# Fitting a nanobody to a lipocalin-family surface

How can a binder cover aromatic and aliphatic side chains when charged ones lie right beside them? Nonpolar groups benefit from leaving water, while charges pay for it unless they find a partner. This is the problem posed by a site of loops and strands on the target, a lipocalin/cytosolic fatty-acid binding domain-containing protein from Bacteroidota. All structures and binding changes here are computed rather than measured at the bench.

Target sequence: MKSFSITLFIMLSLIACSPTTKLPTVSELDITKYAGTWYEIARFNHRFEKDLECVTATYTLLENGKIEVLNKGHLIADNTKIKEIVGKAWVADVEFPGQLKVQFFWPFAAPYYVFYLDSNYQTALVGTPSRGYFWMLSKTPTIEETTYNQLVEIAKQNGFDTSKLSKVKQNCK

Starting nanobody: EVQLVESGGGLVQAGESLRLSCAASGSIADFLAAGWYRQPPGKQREGVAAINLDDETGYAESVKGRFAISKANAKNTVYLQMNSLRPEDTAVYYCKVRKGLSDYWGQGTQVTVSS

Backbone model:
Amino acid sequence: MKSFSITLFIMLSLIACSPTTKLPTVSELDITKYAGTWYEIARFNHRFEKDLECVTATYTLLENGKIEVLNKGHLIADNTKIKEIVGKAWVADVEFPGQLKVQFFWPFAAPYYVFYLDSNYQTALVGTPSRGYFWMLSKTPTIEETTYNQLVEIAKQNGFDTSKLSKVKQNCK
Amino acid sequence: EVQLVESGGGLVQAGESLRLSCAASGSIADFLAAGWYRQPPGKQREGVAAINLDDETGYAESVKGRFAISKANAKNTVYLQMNSLRPEDTAVYYCKVRKGLSDYWGQGTQVTVSS
């Protein structure tokens, strides 16, 4: 008779409310090159954007070193109707130039983390440390499918749930 | 479009309380944020208090501990409770809300605090 001794030591674990893994951000970001109009190619849908298409973000560097943000979108239900909102953005810590704050409604500011930016400033991936918000941005309204797929893989490797992605139409008048 | 109507302003003595109301023309359950701003005589408009969809609140430093923002979704109304009023709180008070990408303002209500 073989006796098998089972010592059960249950590894407990509560993973207590640990912080989300740090989201690495770009180590350099030249605001003068980042300025201008970016097209939203894909996103995680949230209440403030879910009914919009042809979404753009326009960034303008201000004299005080802050950035004016103009977000614009067309209603999906009636593409002739345009919604716009103005906010501001700034780099909260100069040691982390890819970690911005964006504010559209005082006093609430949200993180704006640039975790990917190509060397020609043509495509960018932006998200939050929680990975709950995500934007794929381009200086052009369309991008090549291979570029899109590479950007999706970068987002996945950085802990974003890419099953939540929604492509945004950019063929408005 | 959202229409907002503020009420509850008036003339009070220092140390008294007022409650402002901001009635919305539709459901406030969809609002991403709502807040109160004020414009003192001869000064620029400034933020006072705000509440977001998650019921997080924020206040100007000058009103912390005296003012409280709240909302009642069933009444489509945002409130500002103003306690321990001071002459420096004298201003026109404006309600502001965010729905989708748009912000909407009320027309304002006067609050005057005499010493």
């Amino acid at each position: 008779m073989k006796s098998f001794s089972i010592t059960l030591f249950i590894m407990l674990s509560l993973i207590a409310c640990s912080p989300t893994t740090k989201l690495p951000t770009v180590s350099e970001l030249d605001i003068t090159k980042y300025a201008g109009t970016w097209y939203e190619i894909a996103r995680f849908n949230h209440r403030f954007e879910k009914d919009l298409e042809c979404v753009t973000a326009t960034y303008t560097l201000l004299e005080n070193g802050k950035i004016e943000v103009l977000n614009k979108g067309h209603l999906i239900a009636d593409n002739t109707k345009i919604k716009e909102i103005v906010g501001k953005a700034w780099v909260a810590d100069v040691e982390f130039p890819g970690q911005l704050k964006v504010q559209f409604f005082w006093p609430f500011a949200a993180p704006y983390y640039v975790f990917y930016l190509d060397s020609n400033y043509q495509t960018a991936l932006v998200g939050t440390p929680s990975r709950g918000y995500f934007w794929m941005l381009s200086k052009t309204p369309t991008i090549e499918e291979t570029t899109y797929n590479q950007l999706v893989e970068i987002a996945k490797q950085n802990g974003f749930d890419t099953s939540k992605l929604s492509k945004v139409k950019q063929n408005c008048k | 479009e959202v229409q907002l109507v503020e009420s509850g302003g008036g003339l009070v003595q220092a140390g008294e309380s007022l409650r402002l109301s901001c009635a919305a023309s539709g459901s406030i359950a969809d609002f991403l944020a709502a807040g109160w701003y004020r414009q003192p005589p001869g000064k620029q408009r400034e933020g006072v208090a705000a509440i977001n969809l998650d019921d997080e609140t924020g206040y100007a430093e000058s009103v912390k501990g005296r003012f409280a923002i709240s909302k009642a979704n069933a009444k489509n109304t945002v409130y500002l409770q103003m306690n321990s009023l001071r002459p420096e709180d004298t201003a026109v008070y404006y309600c502001k809300v965010r729905k989708g990408l748009s912000d909407y303002w009320g027309q304002g209500t006067q609050v005057t605090v005499s010493s």

Numbering is sequential along each chain, without an antibody scheme. Each round modifies the parent sequence, meaning the best design so far. Substitutions are always in the binder, whose three binding loops are called CDRs.

## Round 1: asparagine 52 to leucine, threonine 57 to methionine

What comes of making two polar CDR2 residues nonpolar?

The variant ranks about level with the parent sequence, which is kept. Position 52 rests against target Phe108 either way, and position 57 still only grazes it. Binder Glu56 also settles against that ring, with no evident benefit.

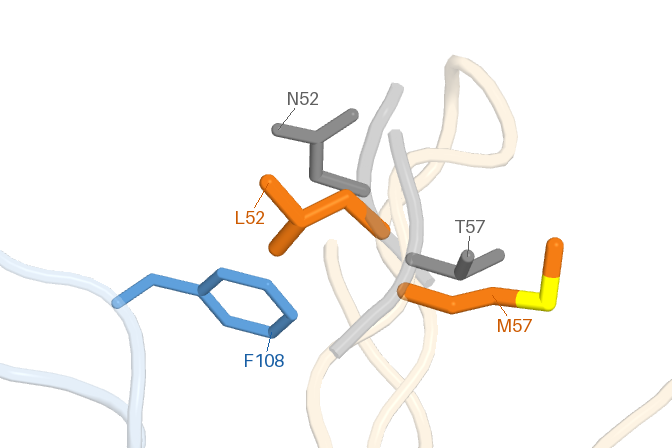
Asparagine 52 to leucine and threonine 57 to methionine near target Phe108, with old side chains gray, new ones orange and target residues blue. Only one of the repeated predictions is pictured each time, with dashes for its possible hydrogen bonds; the text follows the consensus of the predictions, so the two can differ.

## Round 2: alanine 50 to valine, serine 102 to tyrosine

How does added bulk in CDR2 and CDR3 fare?

It is predicted to destabilize the complex greatly and is discarded. In the parent sequence, Ala50 lies against target Phe105 and Phe108, while Ser102 skims target Lys83. The variant cannot be placed reliably, so its contacts are unknown. Crowding by the branched valine is one possible cause.

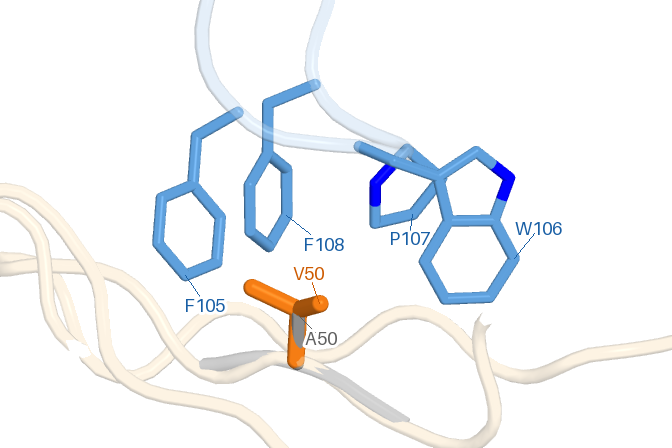
Alanine 50 to valine, overlaid on the earlier pose, with target Phe105, Trp106, Pro107 and Phe108.

## Round 3: aspartate 103 to phenylalanine

What happens when a CDR3 acid becomes an aromatic ring?

The substitution is computed to be favorable and is carried forward. Aspartate hardly reaches target Phe105, whereas phenylalanine nestles against target Ile85, Phe104 and Phe105. Binder Ala33 also gains target Phe108. Covering this nonpolar patch apparently outweighs the loss of a hydrogen bond from binder Arg98 to the target's Phe104 backbone.

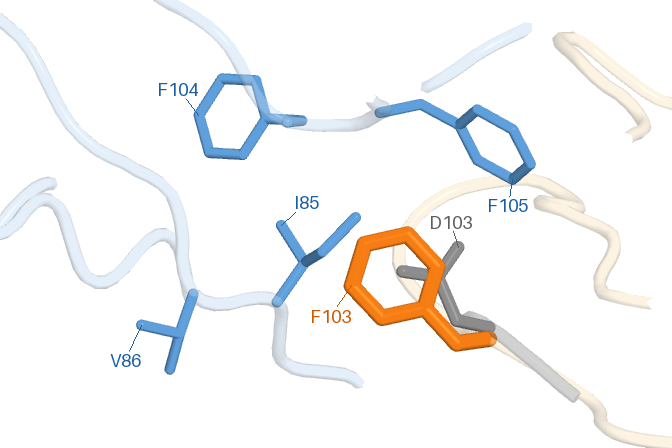
Aspartate 103 to phenylalanine with target Ile85, Val86, Phe104 and Phe105.

## Round 4: alanine 34 to methionine, leucine 53 to isoleucine, leucine 101 to phenylalanine

Does reshaping a nonpolar residue in each CDR matter?

This variant outperforms in silico and becomes the parent sequence. Binder Phe101 keeps the leucine's contacts with target Leu52, Lys72, Lys83, Glu84 and Ile85, and adds Phe48, Glu49 and Asn71. Position 53 closes in on target Arg47, while position 34 stays at the fringe of target Phe105. The broader ring plausibly helps, though its share cannot be separated.

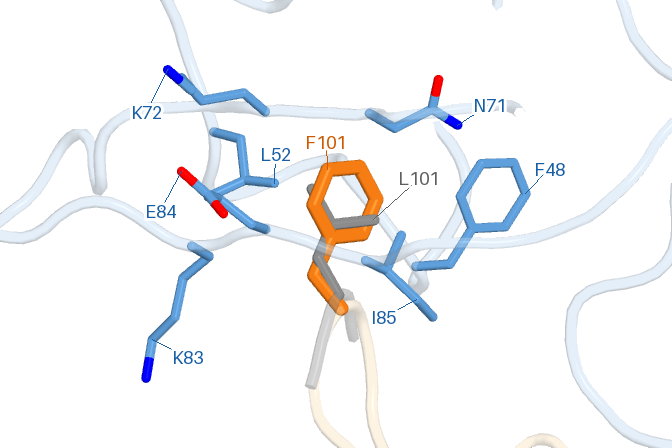
Leucine 101 to phenylalanine with target residues including Phe48, Leu52, Asn71 and Ile85.

## Round 5: alanine 33 to phenylalanine, glycine 58 to tyrosine

What do further rings in CDR1 and CDR2 bring?

The design ranks far worse, and neither is kept. Phe33 meets the same target residues as alanine, Phe105 and Phe108, and Tyr58 leans on target Pro107. Meanwhile binder Leu32, Ala50 and Arg98 lose target Arg47, Phe105 and Phe104, respectively. The added bulk may be displacing the binder.

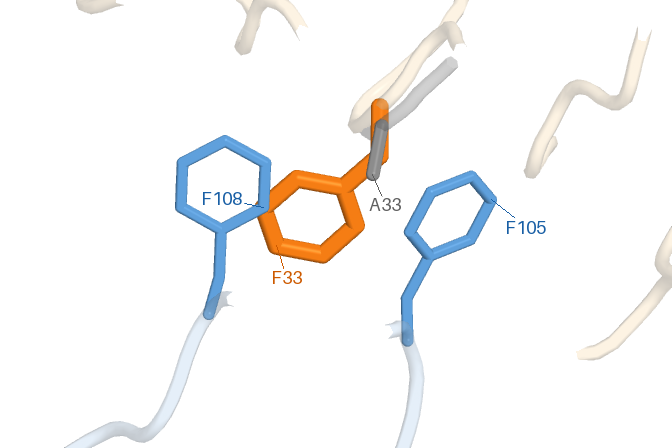
Alanine 33 to phenylalanine with target Phe105 and Phe108.

## Round 6: alanine 33 to histidine, glycine 35 to valine

How about a polar ring and a branched side chain in CDR1?

The pair is computed to be strongly unfavorable and is dropped. His33 retains alanine's partners and hydrogen-bonds to the backbone of target Trp106, a residue Val35 now touches. Yet binder Ala50, Arg98 and Phe101 part from target Phe105, Phe104 and Phe48, respectively. These losses resemble those of round 5, suggesting limited room around position 33.

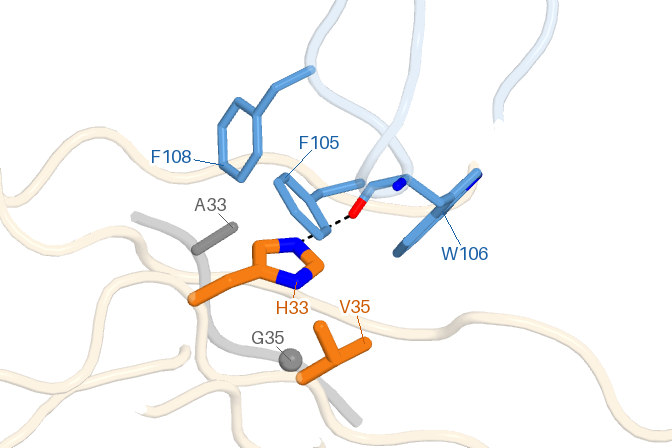
Alanine 33 to histidine and glycine 35 to valine with target Phe105, Trp106 and Phe108.

## Round 7: isoleucine 53 to glutamate, arginine 98 to methionine

What follows from adding a charge to CDR2 and removing one from CDR3?

Together the substitutions are predicted to stabilize the complex, and both enter the parent sequence. Glu53 replaces simple packing against target Arg47 with a salt bridge. Met98 keeps arginine's contacts with target Ile85, Phe104 and Phe105 and adds Phe48, although binder Phe101 loses target Glu84. Either may contribute, since an acid now faces a base and an uncharged chain occupies a greasy patch.

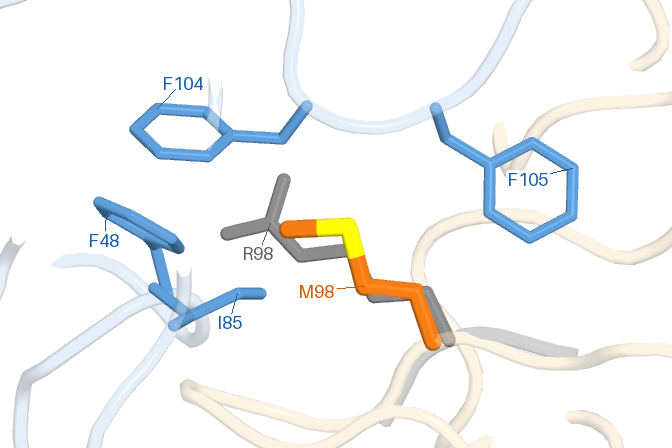
Arginine 98 to methionine with target Phe48, Ile85, Phe104 and Phe105.

## Round 8: serine 102 to alanine, phenylalanine 103 to leucine

What is the effect of trimming two CDR3 neighbors?

The ranking scarcely moves, so the parent sequence stands. Position 102 remains peripheral, and Leu103 holds target Ile85 and Phe105 while giving up Phe104. An aromatic ring therefore seems dispensable at 103.

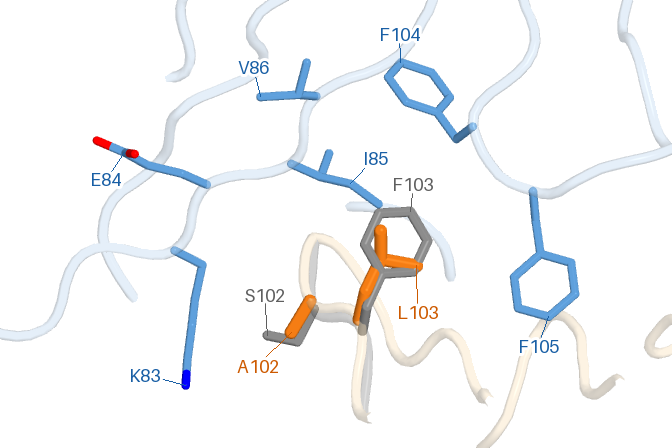
Phenylalanine 103 to leucine and serine 102 to alanine with target residues including Lys83, Ile85, Phe104 and Phe105.

## Round 9: leucine 32 to isoleucine, phenylalanine 101 to leucine, tyrosine 104 to phenylalanine

How does the interface respond to conservative substitutions in CDR1 and CDR3?

The variant underperforms in silico and is set aside. Leu101 no longer reaches target Phe48, Glu49 or Val55. Ile32 loses target Phe48 too and only brushes Arg47, while binder position 104 has little contact in either form. Poorer coverage of target Phe48 is a reasonable suspect.

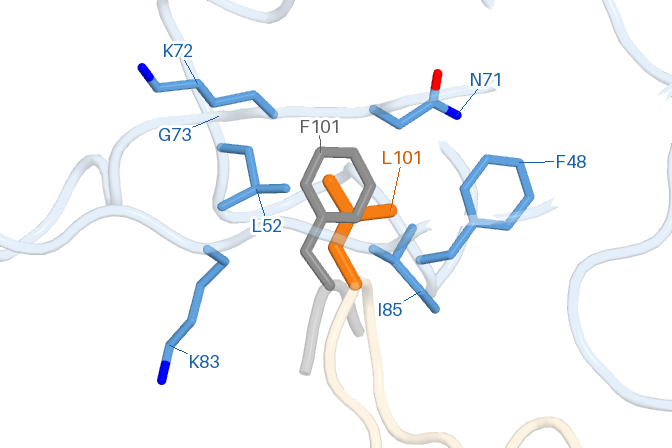
Phenylalanine 101 to leucine with target residues including Phe48, Leu52, Asn71 and Ile85.

## Round 10: leucine 32 to lysine, glycine 35 to isoleucine, glycine 58 to proline

What if CDR1 gains a positive charge while CDR1 and CDR2 each lose a glycine?

The result ranks far worse and is not retained. Lys32 trades target Arg47 for Phe105, Ile35 meets target Phe105 and Trp106, and Pro58 meets target Pro107 and Phe108. Binder Glu53 exchanges its salt bridge for a hydrogen bond to target Tyr133, and binder Ala50 and Lys96 both leave target Phe105. Repulsion from Arg47 or crowding at the former glycines could be responsible.

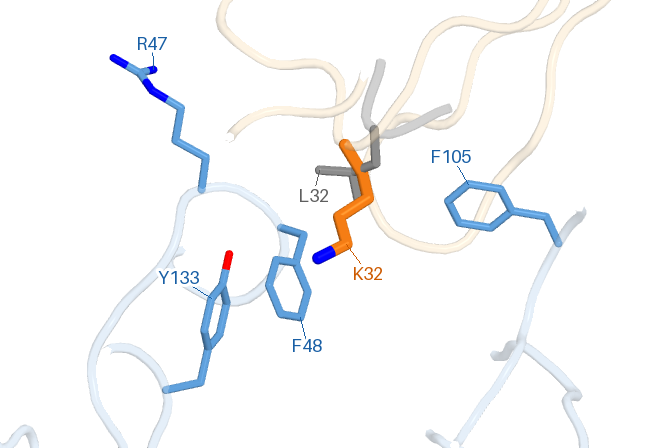
Leucine 32 to lysine with target Arg47, Phe48, Phe105 and Tyr133.

## Round 11: leucine 32 to asparagine, alanine 50 to leucine, phenylalanine 103 to tyrosine

How do polar groups in CDR1 and CDR3 combine with a larger CDR2 residue?

They are predicted to destabilize the complex severely, leaving the parent sequence in place. Asn32 keeps target Arg47 and Phe48, Leu50 adds target Trp106 and Pro107, and Tyr103 adds a hydrogen bond to the target's Phe104 backbone. These contacts do not explain the drop. Strain at position 50 or the cost of burying polar groups might.

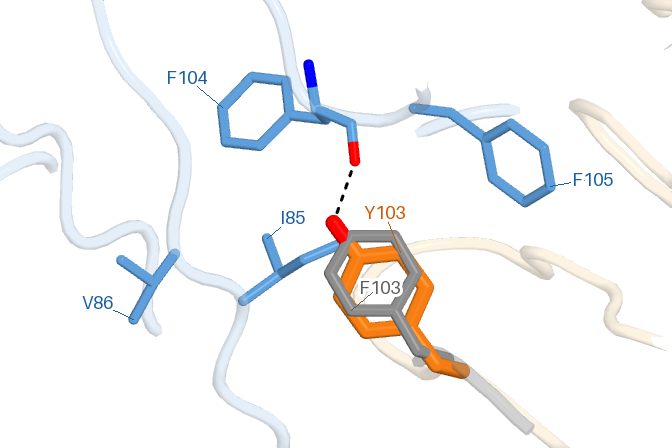
Phenylalanine 103 to tyrosine with target Ile85, Val86, Phe104 and Phe105.

## Round 12: isoleucine 51 to valine

Does removing one carbon in CDR2 register?

It is computed to be roughly neutral, and isoleucine stays. Both side chains merely skirt target Phe108, so little packing appears to be at stake.

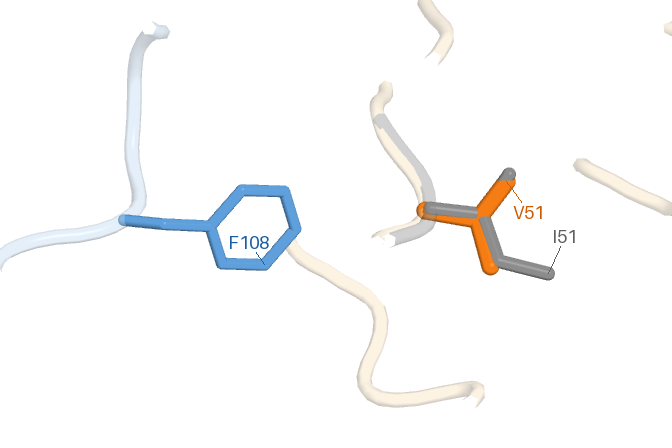
Isoleucine 51 to valine with target Phe108.

## Round 13: glutamate 56 to aspartate

What does shortening a CDR2 acid do?

The variant performs much like the parent sequence in silico and is not adopted. The charge is conserved, and contact with target Phe108 remains marginal.

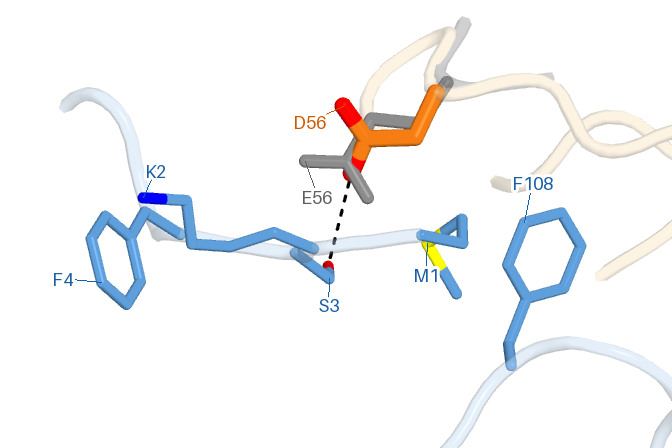
Glutamate 56 to aspartate with target Met1 through Phe4 and Phe108.

## Round 14: alanine 50 to glutamate, glycine 58 to aspartate, phenylalanine 101 to tyrosine

Where do two new CDR2 acids and a CDR3 hydroxyl lead?

The design underperforms by a wide margin in silico and is rejected. Glu50 loses target Phe105 and lies against Trp106, Pro107 and Phe108, with Asp58 also on Pro107. Tyr101 hydrogen-bonds to target Glu49 and swaps Val55 for Glu84, while binder Met98 loses target Phe104. Acids against a nonpolar loop are probably costly, but no substitution is isolated here.

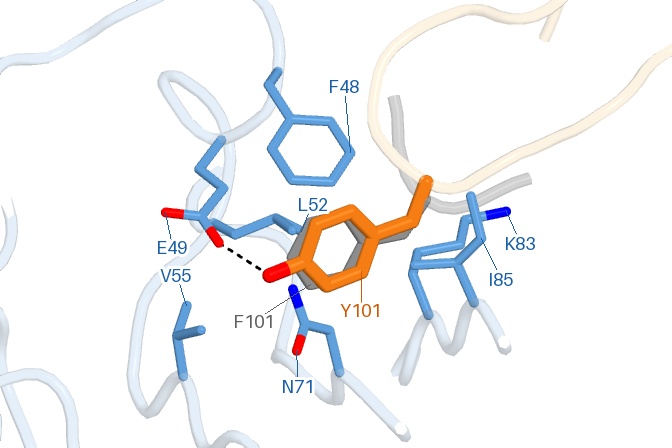
Phenylalanine 101 to tyrosine with target residues including Phe48, Glu49, Leu52 and Val55.

## Round 15: tyrosine 59 to aspartate

What happens when an acid replaces a CDR2 ring?

The design ranks about the same, and the parent sequence is retained. Either residue makes only glancing contact with target Trp106, which binder Ala60 now rests against. Position 59 presumably tolerates the change because it lies at the rim.

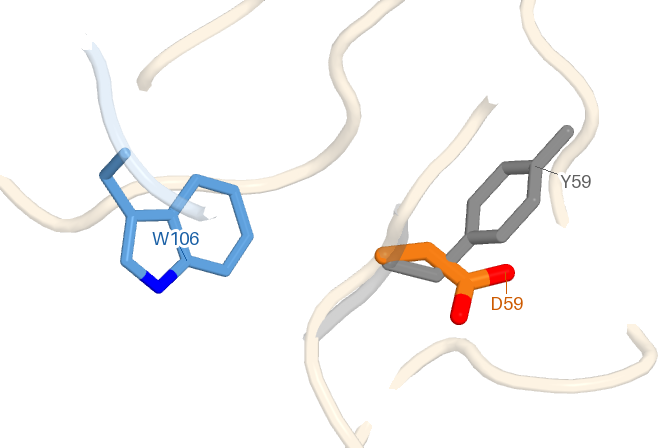
Tyrosine 59 to aspartate near target Trp106, with the old binder overlaid on the new pose.

## What this target wants from a binder

The best design overall comes from round 7: EVQLVESGGGLVQAGESLRLSCAASGSIADFLAMGWYRQPPGKQREGVAAINEDDETGYAESVKGRFAISKANAKNTVYLQMNSLRPEDTAVYYCKVMKGFSFYWGQGTQVTVSS

It ranks far better than the start, and its interface is predicted with confidence. Its net substitutions are alanine 34 to methionine, leucine 53 to glutamate, arginine 98 to methionine, leucine 101 to phenylalanine and aspartate 103 to phenylalanine.

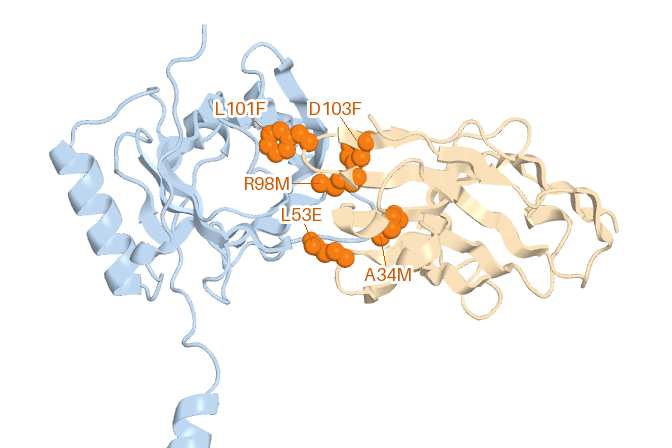
The final complex, with the target pale blue, the binder pale orange and side chains that differ from the start as orange spheres.

The predictions favor a nonpolar CDR3 face. Binder Met98 and Phe103 cover target Ile85, Phe104 and Phe105, while binder Phe101 spans the target's Phe48 loop and neighboring strands. Only the gain at 103 is isolated, and leucine appears acceptable there too. Around target Arg47, the favored arrangement is a salt bridge from Glu53, a backbone hydrogen bond from Ala29 and packing from Leu32, which also covers target Phe48.

Against target Phe105 and Phe108, the predictions favor small residues, Ala33 and Ala50, flanked by binder Asn52 and Lys96. They argue against enlarging these alanines or replacing binder Gly35 and Gly58, although that evidence comes entirely from combined substitutions. Extra hydrogen bonds do not rescue those variants, and the substitutions tried at rim positions 51, 56 and 59 make little predicted difference.